# Mutating a minibinder against a Planctomycetota four-helix bundle protein

The target is a four-helix bundle protein from unclassified Planctomycetota.

Target sequence, possibly one domain of the protein: MSGTSYRDLEVWQSSMDLAVECYNLTKEIPQGENDALAGQLQRTAASIPATIAKGQAMQNPKEFFNHLSIANGSVAELETYLQIAERLDYIDSDHIKQLKQKAETIAASISRLQKPFADKIQQ

Starting minibinder, 67 residues: EVSLVPQMDVVFPFMEQLVDDDDEMEELAELYIKEHDGDGDSPEGKKVRKVIKERLKRRNDDDDDDD

Here is the predicted structure of the unmutated complex.
Amino acid sequence: MSGTSYRDLEVWQSSMDLAVECYNLTKEIPQGENDALAGQLQRTAASIPATIAKGQAMQNPKEFFNHLSIANGSVAELETYLQIAERLDYIDSDHIKQLKQKAETIAASISRLQKPFADKIQQ
Amino acid sequence: EVSLVPQMDVVFPFMEQLVDDDDEMEELAELYIKEHDGDGDSPEGKKVRKVIKERLKRRNDDDDDDD
Repeated sequence: MSGTSYRDLEVWQSSMDLAVECYNLTKEIPQGENDALAGQLQRTAASIPATIAKGQAMQNPKEFFNHLSIANGSVAELETYLQIAERLDYIDSDHIKQLKQKAETIAASISRLQKPFADKIQQ
Repeated sequence: EVSLVPQMDVVFPFMEQLVDDDDEMEELAELYIKEHDGDGDSPEGKKVRKVIKERLKRRNDDDDDDD
């Protein structure tokens, strides 16, 4: 009953949830201060599921693999912004820990999807 | 609902584009199972392995007349 759609990828589903949580998180950042940080958090968080979806939709295994690598880079970028927000005391540390753990799980899931393709893509 | 079978259905067409031969398809499928289920002995891993064999059998039936 599954489709051949990125919507059936666990990593897409999880990264969508993470992106929504990050949008809600930016409400904790003081208004008028570091609007650039809130914007970067939102943009980077949304880019993770968007990049996964784009890669799958191109229907090309090399493009899928490459877009998964790009999405993984965006996960690391997001973690960096979360850490900055925590060090500035803009966001509750327990909330940050929760989101960083979800980001790490997503990065691991991206890697697990890439591994079956790695040797065939390299050649 | 979050199961390995629907996700495998998304990646299977990419595997088909990378390799053509059933042995290589089974090799890629075993790598997928190993990464998502370790030894593949869980109920989820066994379901994925069964689905892959059924899809390869169906693909071969379309190419060959024997069933």

All structures and effects on binding described here come from computational prediction, not from laboratory measurement.

## Step 1: Glu24→Leu and Leu28→Phe

Glu24→Leu and Leu28→Phe, both in the binder's second helix, are together predicted to weaken binding. In the starting design, Glu24 forms a salt bridge with target Lys120, and Leu28 rests against the same lysine. The variant cannot be placed reliably, so its contacts are unknown. Losing the charge pair is a plausible cause, as is crowding by the new ring. The starting design remains the running best.

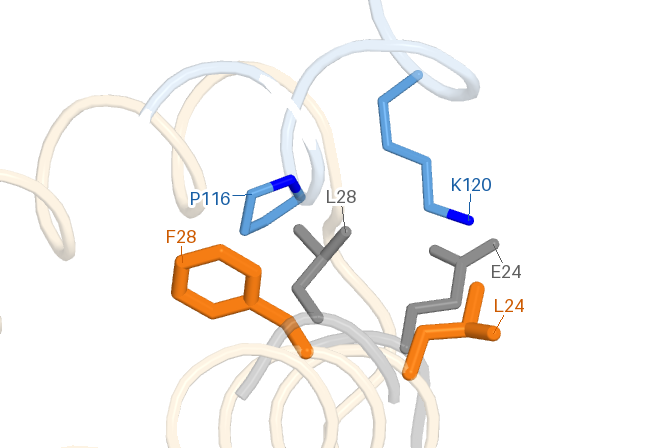
Leu28→Phe and Glu24→Leu with target Pro116 and Lys120, showing old side chains in gray, new ones in orange and target residues in blue. Throughout, dashed lines are the polar contacts of just the one model drawn; the discussion ignores those that don't recur across predictions.

## Step 2: Val2→Ala, Asp9→Ala, Phe14→Tyr and Leu18→His

Combining Val2→Ala, Asp9→Ala, Phe14→Tyr and Leu18→His gives a large predicted loss. Beforehand, Val2 in the opening loop touches target Glu10, and Asp9 in the first helix grazes target Thr4. Further along that helix, Phe14 and Leu18 share a hydrophobic patch around target Pro61 and Phe117. No dependable binding arrangement emerges afterward. More polar side chains may suit that patch poorly, although no mutation can be singled out. None is kept.

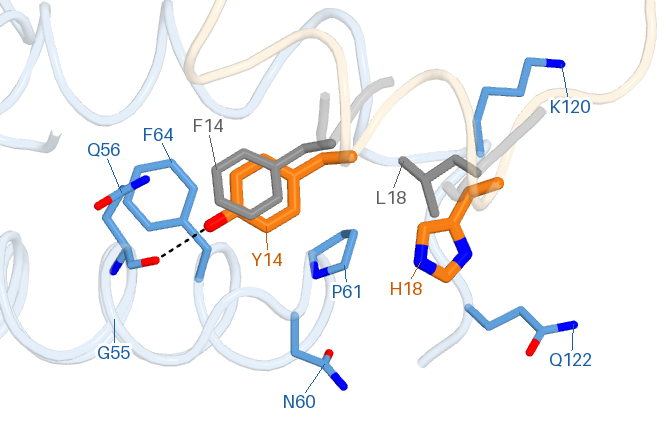
Phe14→Tyr and Leu18→His with target Gly55, Gln56, Asn60, Pro61, Phe64, Lys120 and Gln122.

## Step 3: Met15→Phe and His36→Val

Met15→Phe with His36→Val is predicted to boost binding greatly. In the first helix, Met15 touches target Phe117, whereas Phe15 reaches target Pro116 as well. In the second helix, His36 lies against target Arg112 and Leu113, while Val36 makes no lasting contact. Binder Gln7 also gains packing with target Glu10, and binder Tyr32 with target Leu113, although binder Leu18 loses target Ile121.

Aromatic rings pack well against both proline and phenylalanine, which makes Phe15 an attractive explanation, but removing the histidine may also matter. Both mutations enter the running best.

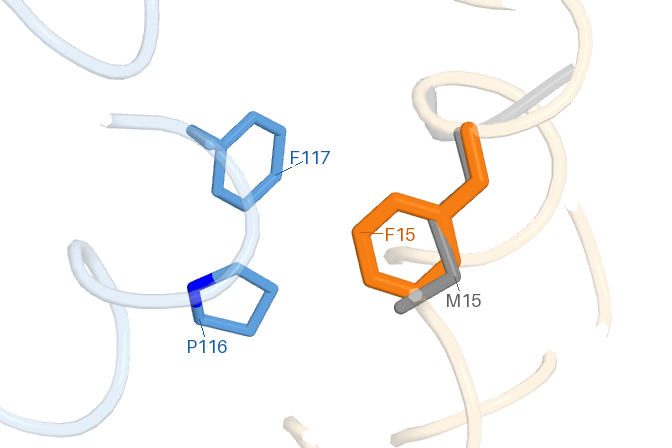
Met15→Phe with target Pro116 and Phe117.

## Step 4: Pro6→His, Val10→His, Leu18→Ile and Glu35→Gln

The set Pro6→His, Val10→His, Leu18→Ile and Glu35→Gln is predicted to be severely damaging. In the running best, Pro6 meets target Asp8, Val10 nestles among target Thr4, Ser5, Leu9 and Gln56, and Leu18 covers target Pro61, Phe117 and Lys120. Glu35, in the second helix, pairs with target Lys115. The variant's placement is uncertain. Histidine may be too large and polar for the valine's niche, and the reshaped leucine or lost charge could add to the cost. The set is discarded.

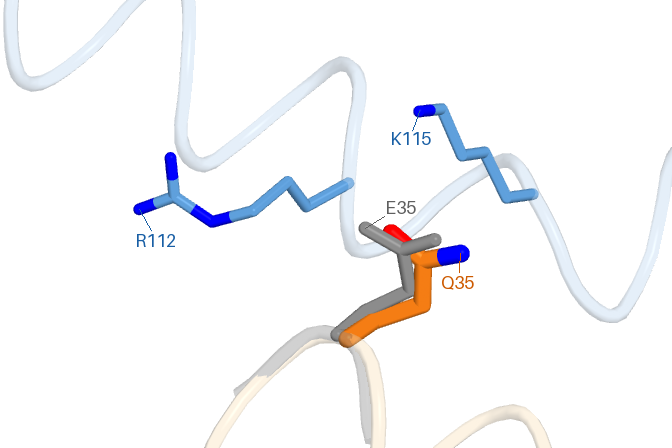
Glu35→Gln with target Arg112 and Lys115, with the variant laid onto the earlier design's pose.

## Step 5: Val2→Ile and Leu31→Thr

Val2→Ile and Leu31→Thr are predicted to be tolerated, leaving binding about the same. Binder position 2 trades target Glu10 for Gln13. In the second helix, Thr31 keeps the leucine's contact with target Pro116 and adds target Lys115. The salt bridge from binder Glu35 to that lysine disappears, suggesting that it is either dispensable or offset by the new contacts. The running best is unchanged.

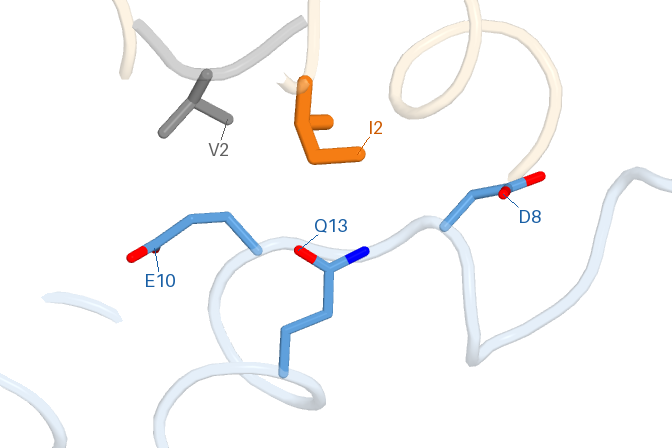
Val2→Ile with target Asp8, Glu10 and Gln13.

## Step 6: Leu18→Ile and Tyr32→Leu

Pairing Leu18→Ile with Tyr32→Leu is predicted to diminish binding sharply. The contacts do not explain why. Ile18 still meets target Pro61, Phe117 and Lys120, Leu32 in the second helix still meets target Leu113 and Pro116, and binder Val11 picks up target Phe117. Isoleucine branches closer to the backbone than leucine and is less favorable in a helix, so it may fit less well. Losing the ring at position 32 could also hurt. Neither mutation is retained.

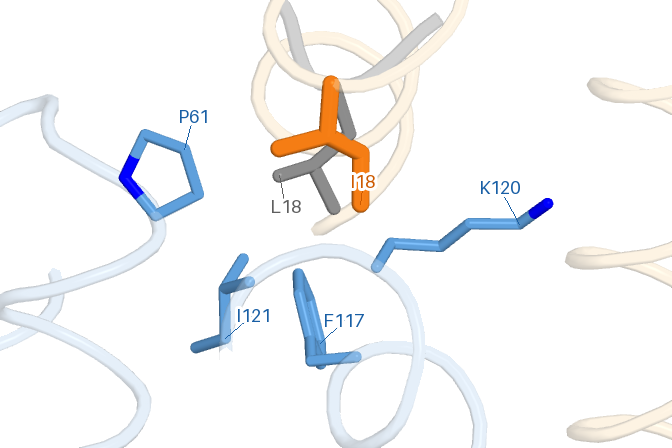
Leu18→Ile with target Pro61, Phe117, Lys120 and Ile121.

## Step 7: Leu18→Ile and Leu31→Phe

Leu18→Ile, now with Leu31→Phe, produces a large predicted loss. Ile18 keeps the leucine's partners, Phe31 touches target Lys115 in addition to Pro116, and binder Gln7 loses its packing against target Leu9. The mutation shared with steps 4 and 6 is Leu18→Ile, so suspicion falls on side-chain shape at this position, though it is never tested alone. The design from step 3 stays the running best.

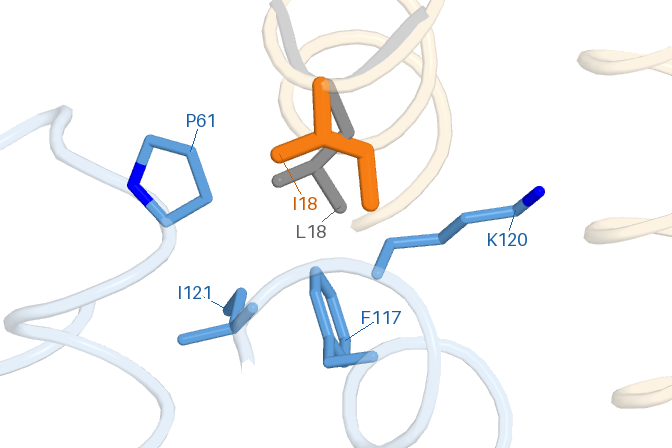
Leu18→Ile alongside target Pro61, Phe117, Lys120 and Ile121.

## Step 8: Gln7→Ala and Phe14→Tyr

Gln7→Ala and Phe14→Tyr, both in the first helix, are predicted to weaken binding. Gln7 lies against target Leu9 and Glu10 and hydrogen-bonds to the latter's backbone, whereas the short alanine only brushes target Asp8 and Leu9. Tyr14 retains the phenylalanine's contacts with target Gln59, Asn60, Pro61, Phe64 and Phe117, but replaces packing against target Gln56 with a hydrogen bond to its backbone. That bond may fail to repay the loss of Gln7, or the hydroxyl may itself be costly to bury. Both mutations are dropped.

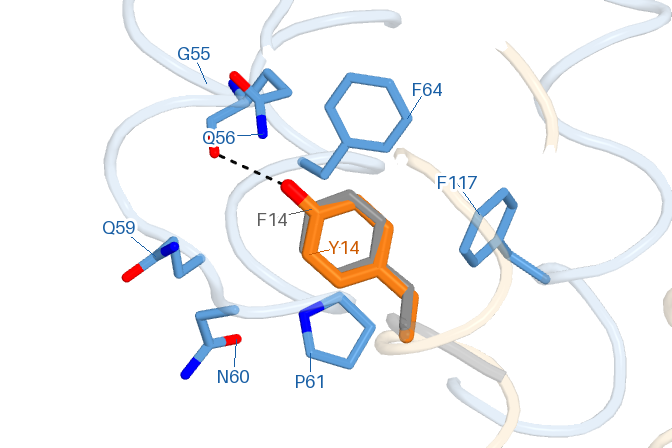
Phe14→Tyr with target Gly55, Gln56, Gln59, Asn60, Pro61, Phe64 and Phe117.

## Step 9: Tyr32→Trp and Glu35→Tyr

Introducing Tyr32→Trp and Glu35→Tyr into the second helix brings a predicted loss. Although larger than tyrosine, Trp32 gives up target Leu113 and holds only Pro116. Tyr35 stays against target Arg112 and Lys115 and adds a backbone hydrogen bond to the arginine, but cannot form the glutamate's salt bridge. Extra bulk may fit this stretch of target helix poorly. The running best stands.

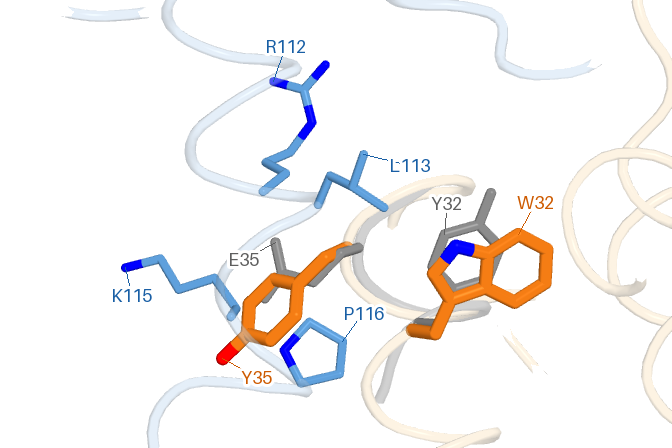
Glu35→Tyr and Tyr32→Trp with target Arg112, Leu113, Lys115 and Pro116.

## Step 10: Leu18→Asn and Glu35→Ser

Leu18→Asn plus Glu35→Ser is predicted to be highly damaging. With no trustworthy model of the new complex, only the old contacts offer clues. Asparagine puts a polar amide where leucine covers target Pro61 and Phe117, and serine lacks glutamate's reach and charge beside target Arg112 and Lys115. Either could contribute, and neither is carried forward.

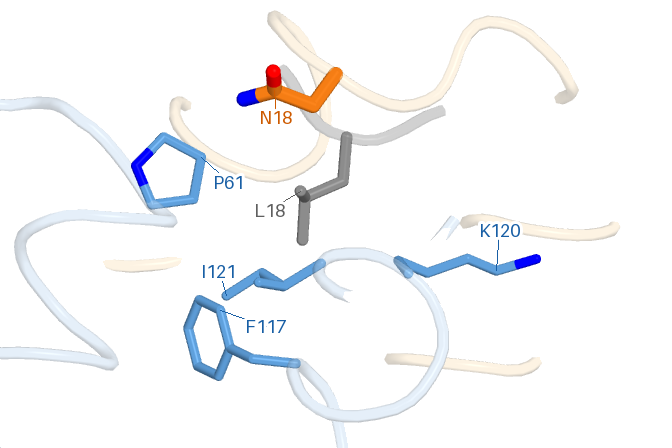
Leu18→Asn with target Pro61, Phe117, Lys120 and Ile121, with the variant superimposed on the earlier design's pose.

## Step 11: Glu24→Ala and Glu35→Lys

With Glu24→Ala and Glu35→Lys, the design suffers a large predicted loss. The original glutamates form salt bridges with target Lys120 and Lys115, respectively. Alanine removes one negative charge, and lysine reverses the other. Where the variant would sit is unclear, but lost attraction and new repulsion along this positively charged target helix are reasonable explanations. The running best keeps both glutamates.

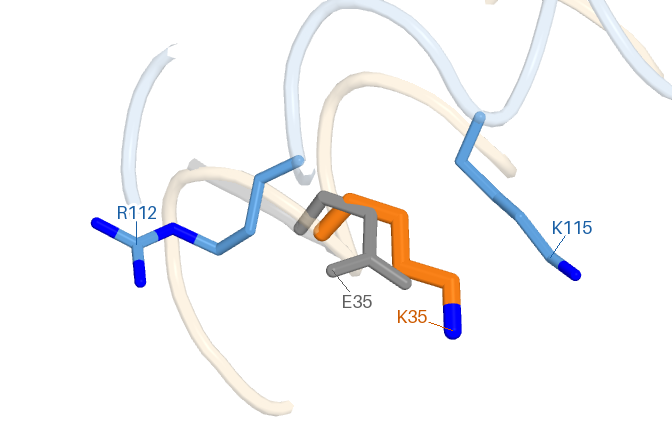
Glu35→Lys with target Arg112 and Lys115.

## Step 12: Phe14→Leu and Val19→Tyr

Phe14→Leu and Val19→Tyr are predicted to weaken binding greatly. Leu14 keeps most of the ring's partners but loses target Gln56. In the loop after the first helix, Tyr19 preserves the valine's contact with target Lys120 and hydrogen-bonds to the backbone of target Pro116.

The second helix is affected too: binder Leu28 moves from target Lys120 to Pro116, binder Leu31 loses that proline, and binder Glu35 loses packing against target Lys115. The bulky tyrosine may displace its neighbors, while leucine may underfill the space at position 14. The pair is set aside.

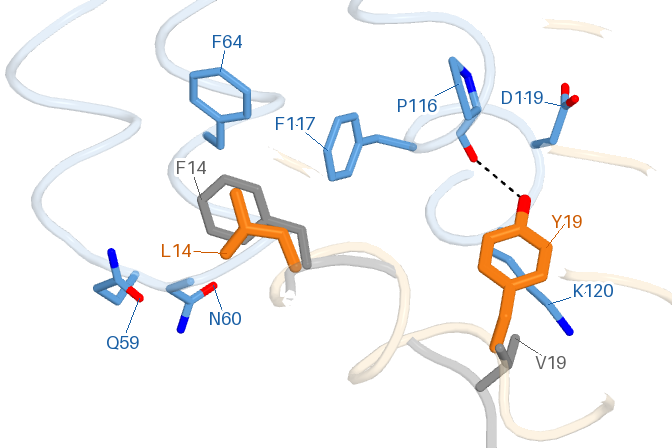
Phe14→Leu and Val19→Tyr with target Gln59, Asn60, Phe64, Pro116, Phe117, Asp119 and Lys120.

## Step 13: Glu1→Ser and Asp9→Arg

Glu1→Ser together with Asp9→Arg is predicted to be advantageous. Direct contacts offer no explanation: binder position 1 has no stable partner before or after, and position 9 only skims target Thr4 in either form. Both mutations make the very acidic binder less negative, which might ease longer-range repulsion from target Asp8 and Glu10. This variant becomes the running best.

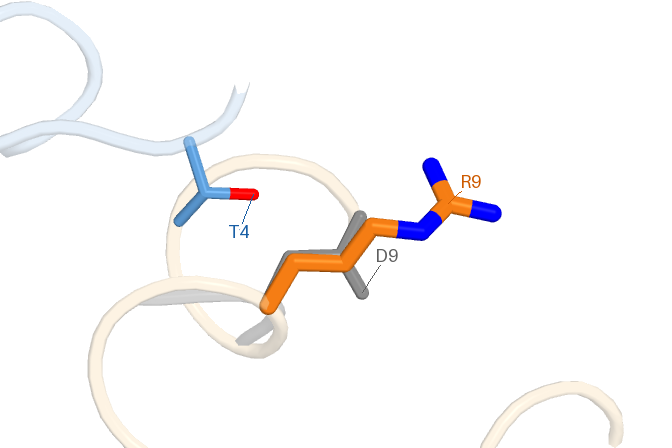
Asp9→Arg with target Thr4.

## Step 14: Val2→Ile and Asp37→Gly

Val2→Ile and Asp37→Gly leave predicted binding essentially unchanged. In the current running best, Val2 has no persistent contact, whereas Ile2 reaches target Asp8, Leu9, Glu10 and Gln13. Position 37, in the second helix, stays out of steady contact, and binder Val36 gains target Leu113. The added contacts may be worth little, or glycine's tendency to loosen helices may cancel their benefit. Neither mutation is adopted here.

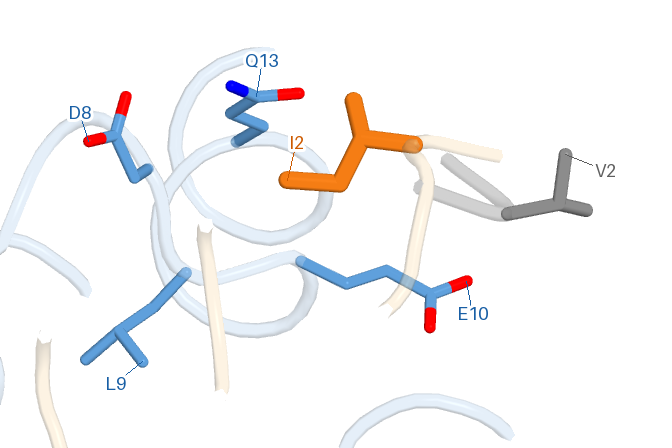
Val2→Ile with target Asp8, Leu9, Glu10 and Gln13.

## Step 15: Val2→Ile, Pro6→Ala, Glu26→Ile and Tyr32→Phe

Together, Val2→Ile, Pro6→Ala, Glu26→Ile and Tyr32→Phe are predicted to strengthen binding. Unlike the valine, Ile2 settles against target Asp8, Glu10 and Gln13, with a backbone hydrogen bond to Glu10. Ala6 keeps the proline's contact with target Asp8, which binder Val10 now touches too. In the second helix, position 26 remains without a steady partner, and Phe32 holds target Leu113 and Pro116 without the tyrosine's hydroxyl.

Ile2 brings no net predicted gain in steps 5 and 14, so its companions probably matter. Replacing the rigid proline might help the start of the binder lie against the target, but no contribution is isolated. All four mutations join the running best.

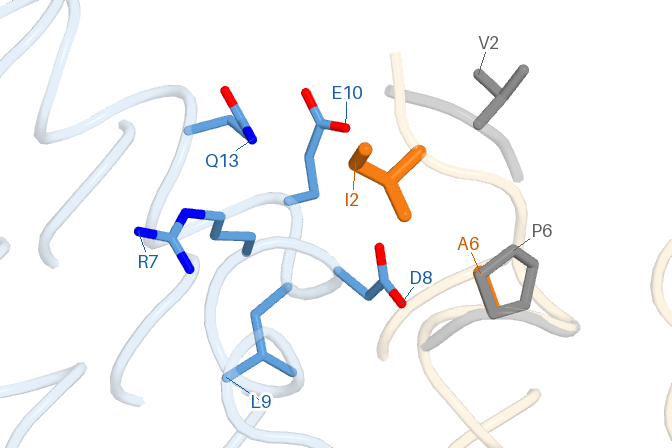
Val2→Ile and Pro6→Ala with target Arg7, Asp8, Leu9, Glu10 and Gln13, with the old binder laid onto the new pose.

## Step 16: Val19→Thr, Leu28→Met, Leu31→Thr and Asp65→Ala

Val19→Thr, Leu28→Met, Leu31→Thr and Asp65→Ala are predicted to be tolerated, with no clear gain or loss. Thr19 has only a glancing contact with the valine's partner, target Lys120, and Met28 leaves that lysine for target Pro116. Thr31 again adds target Lys115 to Pro116, while position 65 in the binder's tail has no regular partner either way. Positions 19, 28 and 31 seem to accept modest changes, although opposing effects could be cancelling. The running best is not replaced.

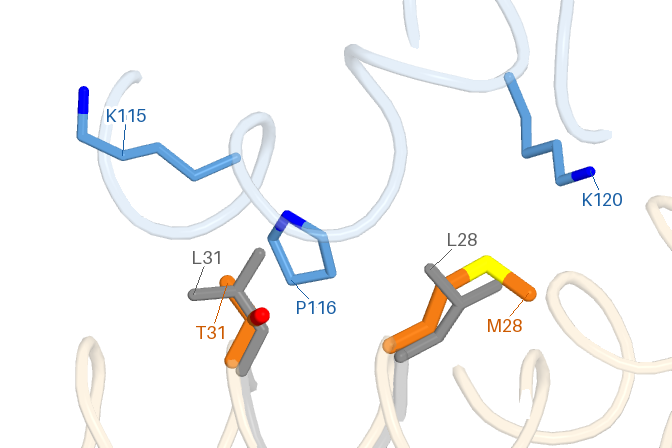
Leu31→Thr and Leu28→Met with target Lys115, Pro116 and Lys120.

## The resulting design

The overall best is the design from step 15, a large predicted gain over the start. It carries Glu1→Ser, Val2→Ile, Pro6→Ala, Asp9→Arg, Met15→Phe, Glu26→Ile, Tyr32→Phe and His36→Val, and its interface is modelled with confidence.

Final sequence: SISLVAQMRVVFPFFEQLVDDDDEMIELAELFIKEVDGDGDSPEGKKVRKVIKERLKRRNDDDDDDD

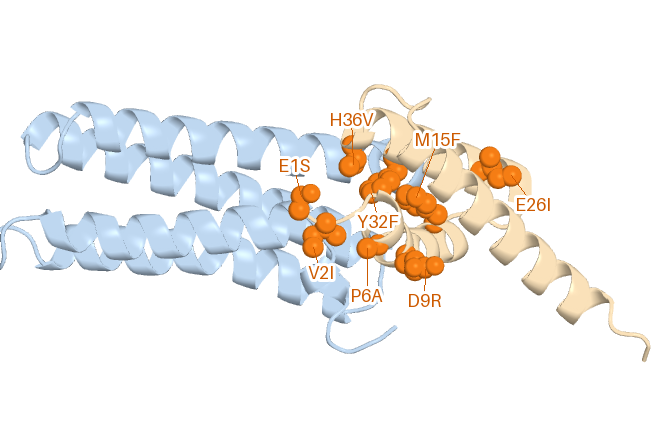
The whole final complex, with the target in pale blue, the binder in pale orange and side chains that differ from the start as orange spheres.

## What this target wants from a binder

The predictions favor a hydrophobic center over target Pro61, Phe64, Pro116 and Phe117, supplied by binder Phe14, Phe15 and Leu18. Phenylalanine or tyrosine at binder position 32 extends it to target Leu113. Near the target's N-terminus, the favored design uses compact nonpolar side chains at binder positions 2, 6 and 10.

Polar contacts border this center. Binder Gln7 and Gln17 hydrogen-bond to the backbones of target Glu10 and Gln59, respectively, although Gln17 is never varied. The predictions also favor glutamates at binder positions 24 and 35, facing target Lys120 and the Arg112 and Lys115 pair, though only Glu24 retains a salt bridge in the final model. Binder positions 19, 28 and 31 appear more forgiving of small or medium side chains, and less negative charge at positions 1 and 9 may help.

Because every step combines mutations, the warnings are inferences. The predictions argue against replacing binder Leu18, even with isoleucine, exchanging Phe14 for leucine or tyrosine, shortening Gln7, or removing the acids at positions 24 and 35. They also suggest caution with histidine at positions 6 and 10, aromatic rings at 19, 28 and 31, and tryptophan at 32.